Scientist: What is the target, and where does the binder sit?

Colleague: It is a eukaryotic autophagy-related protein. The binder, a nanobody, covers a short strand, neighboring loops and parts of helices. All complexes here are modeled, so the binding outcomes are predictions rather than measurements.

Scientist: The target sequence is: MAKISFKMEHPLERRQAEAARIREKYPDRIPVIVERAEKSDIPDIDKKKYLVPADLTVGQFVYVVRKRIKLTPEKAIFIFIKNILPPTAAMMSAIYEENKDEDGFLYMTYSGENTFGSLIM

The starting nanobody is: QVQLVESGGGLVQAGGSLRLSCAASGFTVSTNIMGWYRQAPGKQRELVAAIDSSGSTGYADFVKGRFTISRGNAKNTVYLQMNSLSVEDTAVYYCATALIDPSPLIGLQYWGQGTQVTVSS

Modelled complex:
């Protein structure tokens, strides 16, 4: 059985309620879902849901993801938001406001290969 | 230095065709993923088509078989053949690639200046 995505695991109403609760309780945090792109040889992530400080940069959050998946230092990582690799200096809060899903989560996909998100996979 | 230069945009009537070109320098098209994105006024930039180093292609759902991405490796150039154009295809079209920044080994996206496509009814 292929791995089930966060959206497949949780109905929309539940995702919306959870994101709203996080934003109300932790207004300085960004609710982020991180998932591996299909067919990537990069290690899978054991935890998908993150409460990310709003003033963290994309580059700083990528470091968190590298540590979480135990990616070796010589391996590159590609992190996509809506099929675009965001600039590393961008603030997670700005990325969130521009790219949040209808459910209130920001979705990020990572890969060990440049696939422009999921289009070619 | 990495440079991407789009050409081939213009005004075309609905149902017409255009061929966009993207001349690349500073890297090799045949060994990297290349993509076409578009951005209409007031909208987010969105992926249209991509081609990877193996020649595999992918297209956004709205393309519906109307567009074809290809590359001319001898000319280090990527193309987008656009057929059956409609008013909804009006946008600035951008050529893009993603290359690995050697420090800190993260994928970074590089863009051309864009070429305007305007479809009149």
């Amino acid at each position: 059985m292929a791995k089930i995505s966060f959206k497949m695991e949780h109905p929309l109403e539940r995702r919306q309620a959870e994101a709203a609760r996080i934003r109300e309780k932790y207004p300085d945090r960004i609710p982020v879902i991180v998932e591996r792109a299909e067919k990537s040889d990069i290690p899978d992530i054991d935890k998908k849901k993150y409460l990310v400080p709003a003033d963290l940069t994309v580059g700083q959050f990528v470091y968190v993801v590298r540590k979480r998946i135990k990616l070796t230092p010589e391996k590159a990582i590609f992190i996509f938001i809506k099929n675009i690799l965001p600039p590393t200096a961008a603030m997670m809060s700005a990325i969130y406001e521009e790219n949040k899903d209808e459910d209130g989560f920001l979705y990020m996909t990572y890969s060990g290969e440049n696939t422009f998100g999921s289009l070619i996979m | 230095q990495v440079q991407l230069v789009e050409s081939g945009g213009g005004l075309v009537q609905a149902g017409g065709s255009l061929r966009l070109s993207c001349a690349a320098s500073g890297f090799t098209v045949s060994t990297n993923i290349m993509g076409w994105y578009r951005q209409a006024p007031g909208k987010q930039r969105e992926l249209v088509a991509a081609i990877d180093s193996s020649g595999s292609t992918g297209y956004a759902d709205f393309v519906k078989g109307r567009f074809t991405i290809s590359r001319g490796n001898a000319k280090n150039t990527v193309y987008l053949q656009m057929n059956s154009l409609s008013v909804e295809d009006t946008a600035v079209y951008y050529c893009a690639t993603a290359l690995i920044d050697p420090s800190p080994l993260i994928g970074l996206q590089y863009w051309g200046q864009g070429t305007q496509v305007t479809v009149s009814s």

Numbering runs sequentially along each chain, without an antibody scheme. Can the nanobody replacements methionine 34 to tryptophan and leucine 105 to methionine together be regarded as beneficial?

Colleague: No, they are predicted to be detrimental. Originally, Met34 in CDR1 grazes target Phe116, while Leu105 in CDR3 rests against target Glu74 and Ala76 and shares a backbone hydrogen bond with Ile77. The variant has no reliable placement, and neither replacement can be blamed alone.

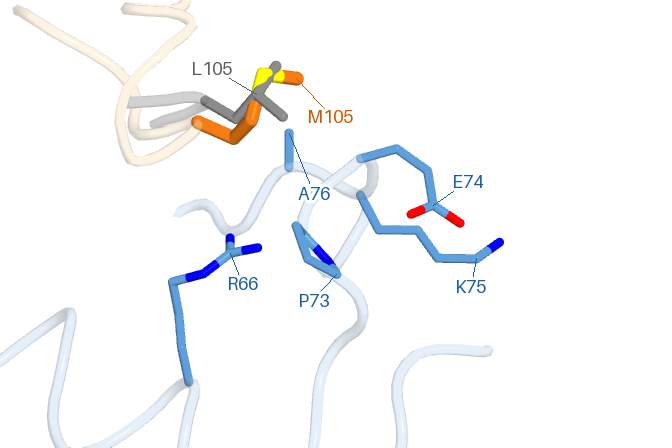
Leucine 105 to methionine, with the old side chain gray, the new one orange, and target Arg66 and Pro73 through Ala76 blue. Here and below, any dashes link polar atoms that lie close in one sampled model; a bond that most other predictions lack is treated as absent in the text.

Scientist: With leucine 108 to aspartate, is binding stronger or weaker?

Colleague: Far weaker, by prediction. This CDR3 leucine lightly contacts target Leu85 and Thr88, and aspartate leaves the binding mode uncertain. A charge may be costly beside that largely nonpolar patch.

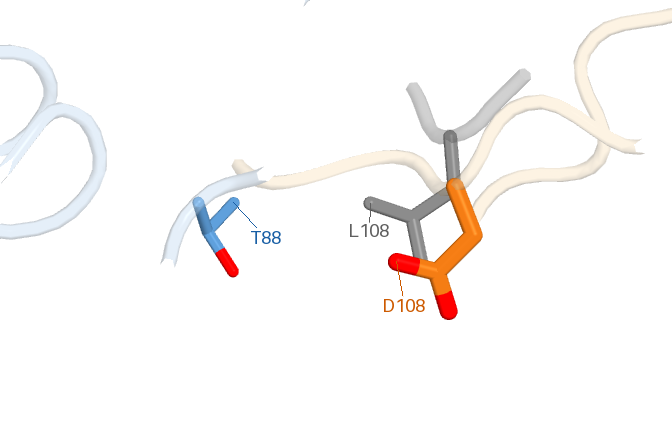
Leucine 108 to aspartate, overlaid on the earlier pose, with target Thr88.

Scientist: What should follow from isoleucine 100 to phenylalanine?

Colleague: Weaker predicted engagement. Ile100 in CDR3 lies against target Ala76 and Phe78. Phenylalanine yields no convincing complex, perhaps because its ring fits poorly there.

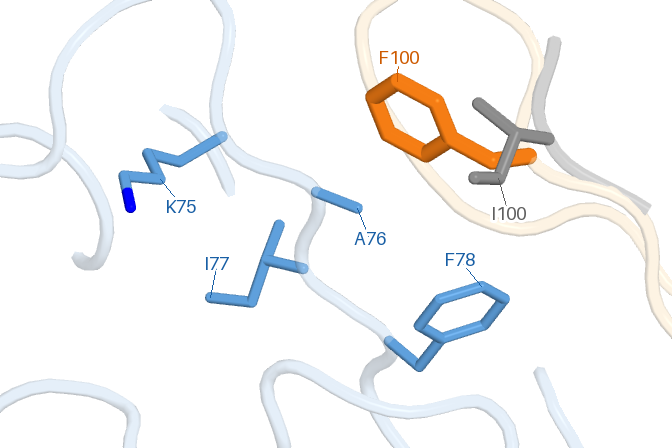
Isoleucine 100 to phenylalanine, with target Lys75 through Phe78.

Scientist: Is aspartate 52 to serine beneficial?

Colleague: No, it is computed to be detrimental. Asp52 in CDR2 meets target Ile120, whereas the serine variant cannot be placed reliably. Serine may offer too little surface.

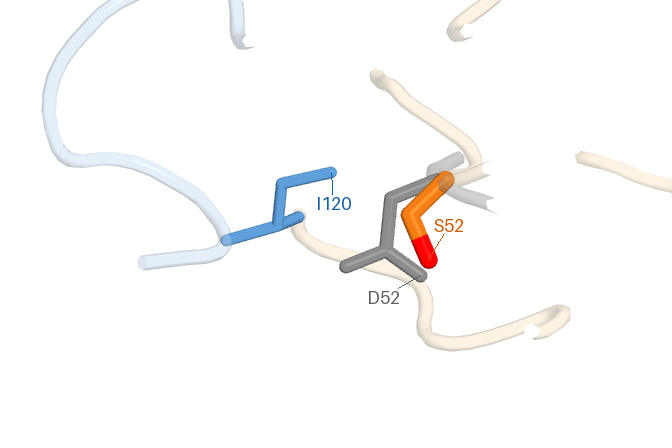
Aspartate 52 to serine, with target Ile120.

Scientist: Stronger or weaker for leucine 108 to isoleucine?

Colleague: Stronger in the prediction, making this the current lead. Both side chains only brush target Leu85 and Thr88, so contacts don't explain the gain. Branching nearer the backbone might steady CDR3.

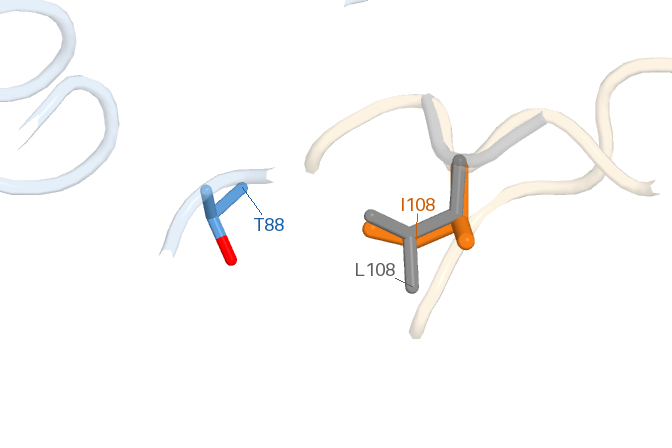
Leucine 108 to isoleucine, with target Thr88.

Scientist: Predict the consequence of tyrosine 59 to methionine with glycine 107 to serine.

Colleague: Much weaker engagement is expected. In the current lead, Tyr59 in CDR2 skims target Leu119, and Gly107 in CDR3 hydrogen-bonds to target Ile77, backbone to backbone. The variant's position is uncertain. Serine could crowd that pairing, though its effect isn't isolated.

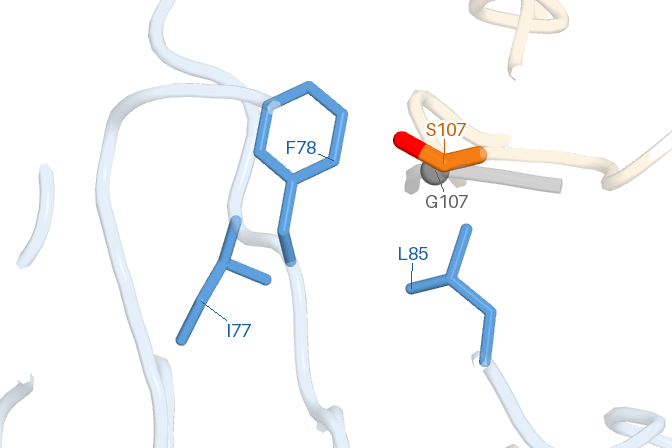
Glycine 107 to serine, with target Ile77, Phe78 and Leu85.

Scientist: Does isoleucine 33 to tyrosine with aspartate 52 to threonine help?

Colleague: No, the pair is predicted to be inconsequential and isn't kept. In CDR1, Tyr33 retains isoleucine's contacts with target Asn114 and Phe116 but loses Thr115. Binder Thr52 has no steady partner, where aspartate meets target Ile120.

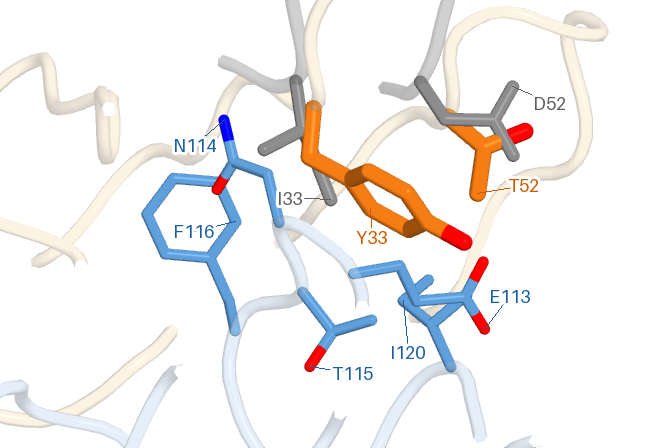
Isoleucine 33 to tyrosine and aspartate 52 to threonine, with target Glu113 through Phe116 and Ile120.

Scientist: Which word fits isoleucine 108 to methionine, stronger or weaker?

Colleague: Weaker, by a large computed margin. Isoleucine's light touch on target Leu85 and Thr88 gives way to an unresolved binding mode. Methionine is also nonpolar, so shape seems to matter here.

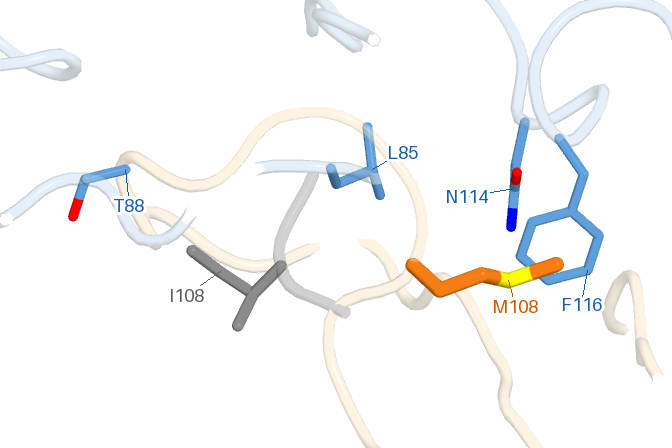
Isoleucine 108 to methionine, overlaid on the earlier pose, with target Leu85, Thr88, Asn114 and Phe116.

Scientist: What do you expect from isoleucine 100 to methionine?

Colleague: I expect weaker engagement. Both residues lie against target Ala76 and Phe78, so the contacts leave this unexplained. The more flexible methionine may cost more to hold still.

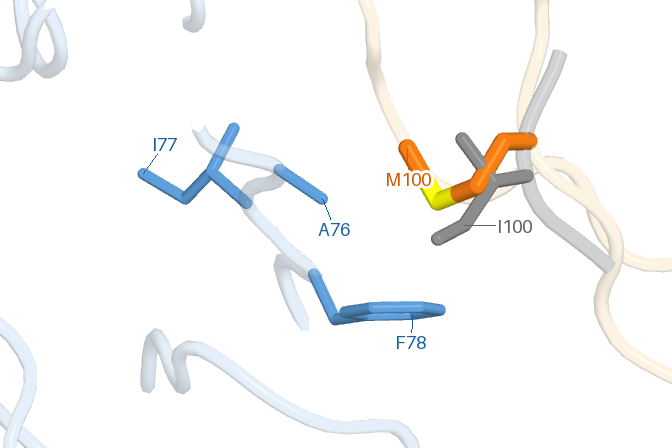
Isoleucine 100 to methionine, with target Ala76, Ile77 and Phe78.

Scientist: Can serine 56 to asparagine be called beneficial?

Colleague: No, predicted binding is about the same, and serine stays. Either polar residue at this CDR2 position just grazes target Ile120. Binder Ile33 gains a contact with that residue, without evident benefit.

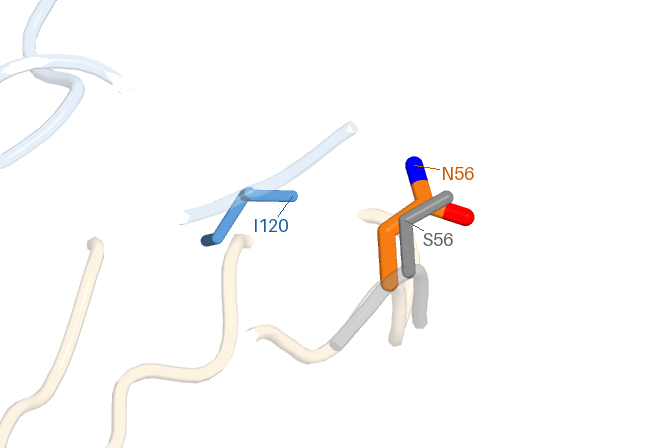
Serine 56 to asparagine, with target Ile120.

Scientist: Is binding stronger or weaker with proline 104 to aspartate?

Colleague: Much weaker, as modeled. Pro104 in CDR3 only just reaches target Arg66. Although aspartate could in principle pair with arginine, no dependable complex emerges. This loop position may suit nonpolar residues better.

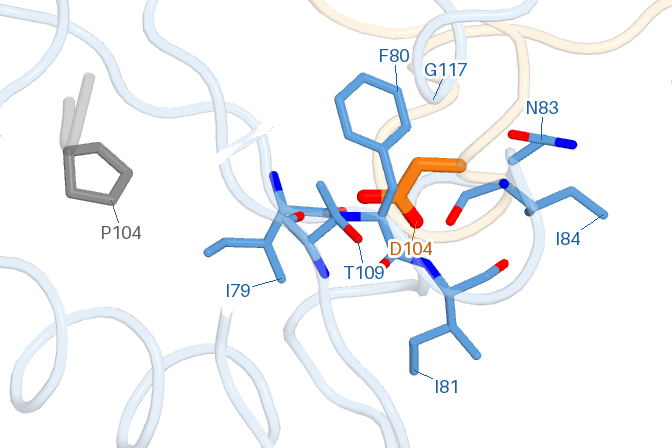
Proline 104 to aspartate, overlaid on the earlier pose, with target residues including Ile79, Phe80, Ile81 and Ile84.

Scientist: What is the consequence of isoleucine 33 to alanine?

Colleague: Stronger predicted engagement, so it joins Ile108 in the current lead. Ala33 keeps target Asn114 and Phe116 and gives up Thr115. The tyrosine variant does likewise without improving, so the gain may come from reduced bulk.

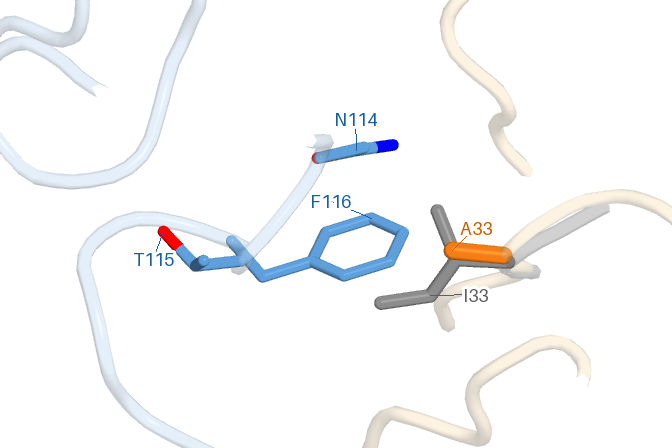
Isoleucine 33 to alanine, with target Asn114, Thr115 and Phe116.

Scientist: Is aspartate 52 to threonine beneficial on its own?

Colleague: No, it is computed to be inconsequential, and aspartate stays. Here threonine rests against target Ile120 as aspartate does, suggesting that the negative charge is dispensable.

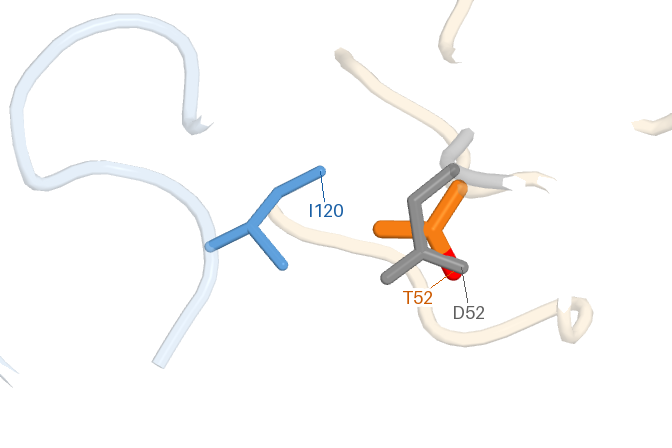
Aspartate 52 to threonine, with target Ile120.

Scientist: Stronger or weaker for serine 56 to alanine with proline 104 to leucine?

Colleague: Stronger by prediction, and both enter the current lead. Binder Ala56 still skims target Ile120, while position 104 trades a faint contact with target Arg66 for one with Thr88. Binder Leu105 loses contact with target Lys75. Added nonpolar character may help, but these contacts don't explain the gain, and neither replacement earns separate credit.

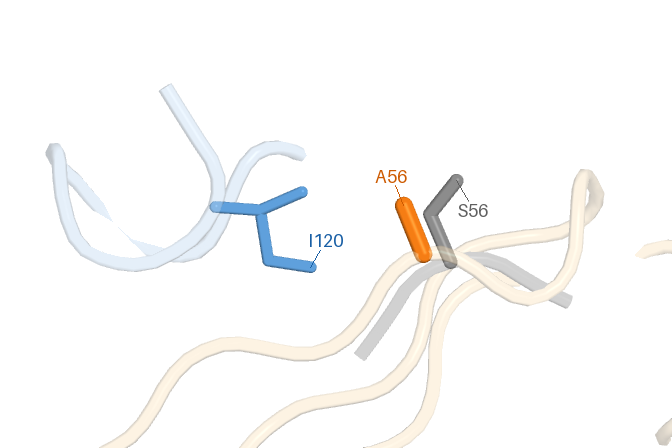
Serine 56 to alanine, with target Ile120.

Scientist: Predict the effect of alanine 98 to serine.

Colleague: Far weaker engagement is expected. Ala98 in CDR3 nestles against target Phe78, Leu85 and Asn114, while the serine variant has no trustworthy placement. Burying a hydroxyl among mostly nonpolar neighbors is probably costly.

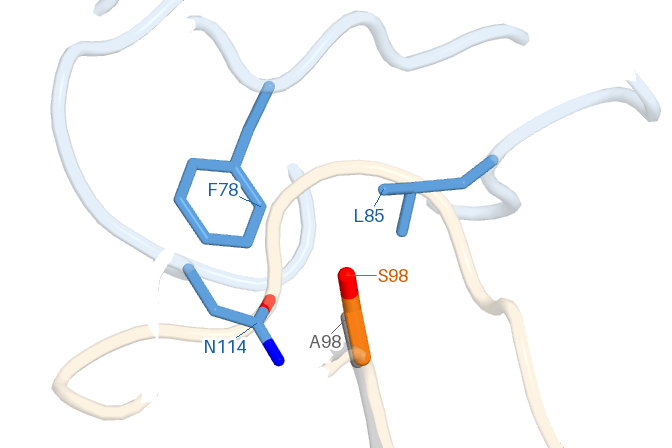
Alanine 98 to serine, overlaid on the earlier pose, with target Phe78, Leu85 and Asn114.

Scientist: Does glycine 107 to isoleucine benefit engagement?

Colleague: No, it is predicted to be severely detrimental. Glycine pairs with the backbone of target Ile77, and isoleucine leaves the complex poorly defined. Together with the earlier Ser107 variant, this suggests little tolerance for a side chain there.

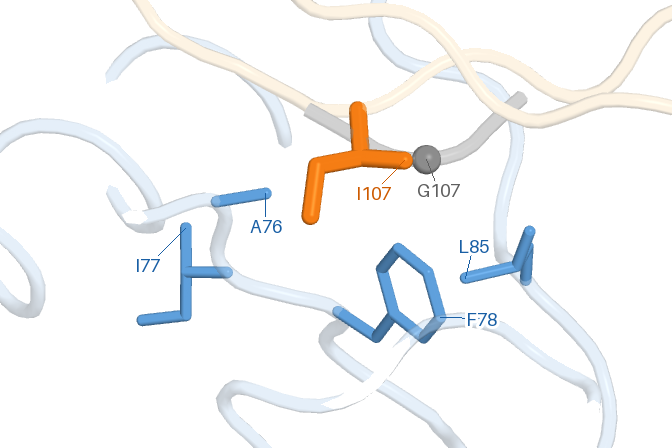
Glycine 107 to isoleucine, with target Ala76, Ile77, Phe78 and Leu85.

Scientist: Is methionine 34 to phenylalanine with leucine 105 to glutamate stronger or weaker?

Colleague: Far weaker in the model. Binder Phe34 grazes target Phe116 as methionine does. Binder Glu105 keeps its backbone hydrogen bonds to target Arg66 and Ile77 and its contact with Glu74, but loses Ala76. Lost packing and repulsion from target Glu74 are plausible causes, though the phenylalanine replacement may contribute.

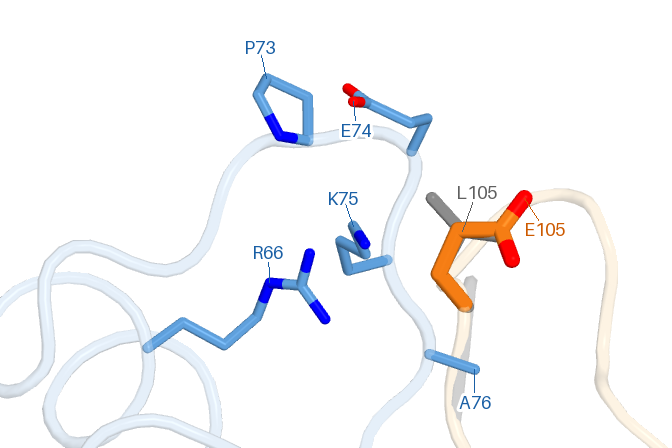
Leucine 105 to glutamate, with target Arg66 and Pro73 through Ala76.

Scientist: What should follow from alanine 50 to isoleucine with alanine 98 to leucine?

Colleague: Much weaker predicted engagement. Ile50 in CDR2 keeps target Phe116 but loses Ile120. Binder Leu98 keeps target Phe78 and Leu85, exchanging Asn114 for Phe80 and Phe116. Elsewhere, binder Leu47, Asp52 and Gln109 lose target Leu119, Ile120 and Ile84, respectively. Extra bulk at either position may wedge the surfaces apart.

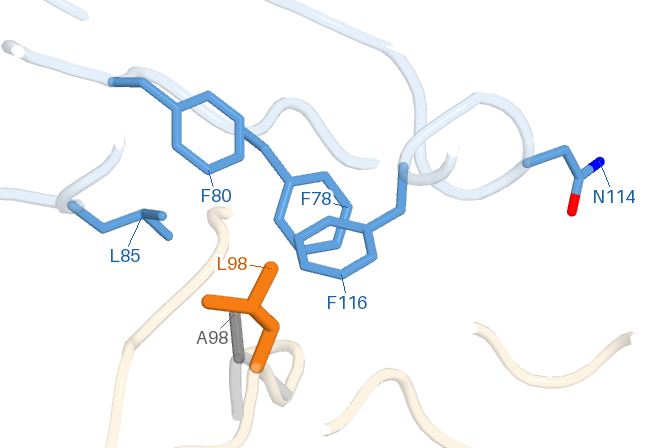
Alanine 98 to leucine, with target Phe78, Phe80, Leu85, Asn114 and Phe116.

Scientist: Which design ranks best overall?

Colleague: The one carrying Ala33, Ala56, Leu104 and Ile108. Its predicted binding is far better than the starting nanobody's, and its interface is modeled with confidence.

Its sequence is: QVQLVESGGGLVQAGGSLRLSCAASGFTVSTNAMGWYRQAPGKQRELVAAIDSSGATGYADFVKGRFTISRGNAKNTVYLQMNSLSVEDTAVYYCATALIDPSLLIGIQYWGQGTQVTVSS

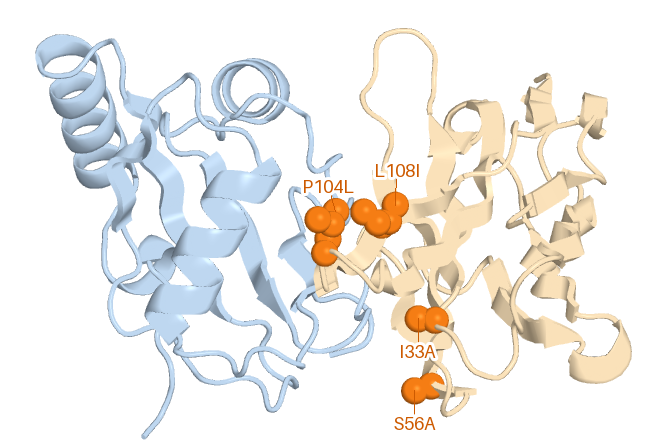
The whole final complex, with the target pale blue, the binder pale orange and side chains that differ from the start as orange spheres.

Scientist: What does this target want from a binder?

Colleague: The predictions favor a CDR3 that pairs its backbone with target Ile77 through Leu105 and Gly107, surrounded by closely fitting nonpolar residues. Binder Ala98 meets target Phe78 and Leu85, binder Ile100 meets target Ala76 and Phe78, and binder Ile106 meets target Val62 and Thr88. Isoleucine is preferred at binder position 108 despite its slight contact.

Near target Phe116, the favored design has small alanines at 33 and 50, while 52 accepts aspartate or threonine. Binder Ala56 and Leu104 are supported only as a pair. Framework Tyr37, Gln44, Leu47 and Trp111, with CDR3 Gln109, supply packing and hydrogen bonds along target Lys82 through Leu85, though no variant tests them.

The predictions argue against aspartate at binder positions 104 or 108, serine at 52 or 98, methionine at 100 or 108, phenylalanine at 100, enlarging 50 and 98 together, and replacing Gly107.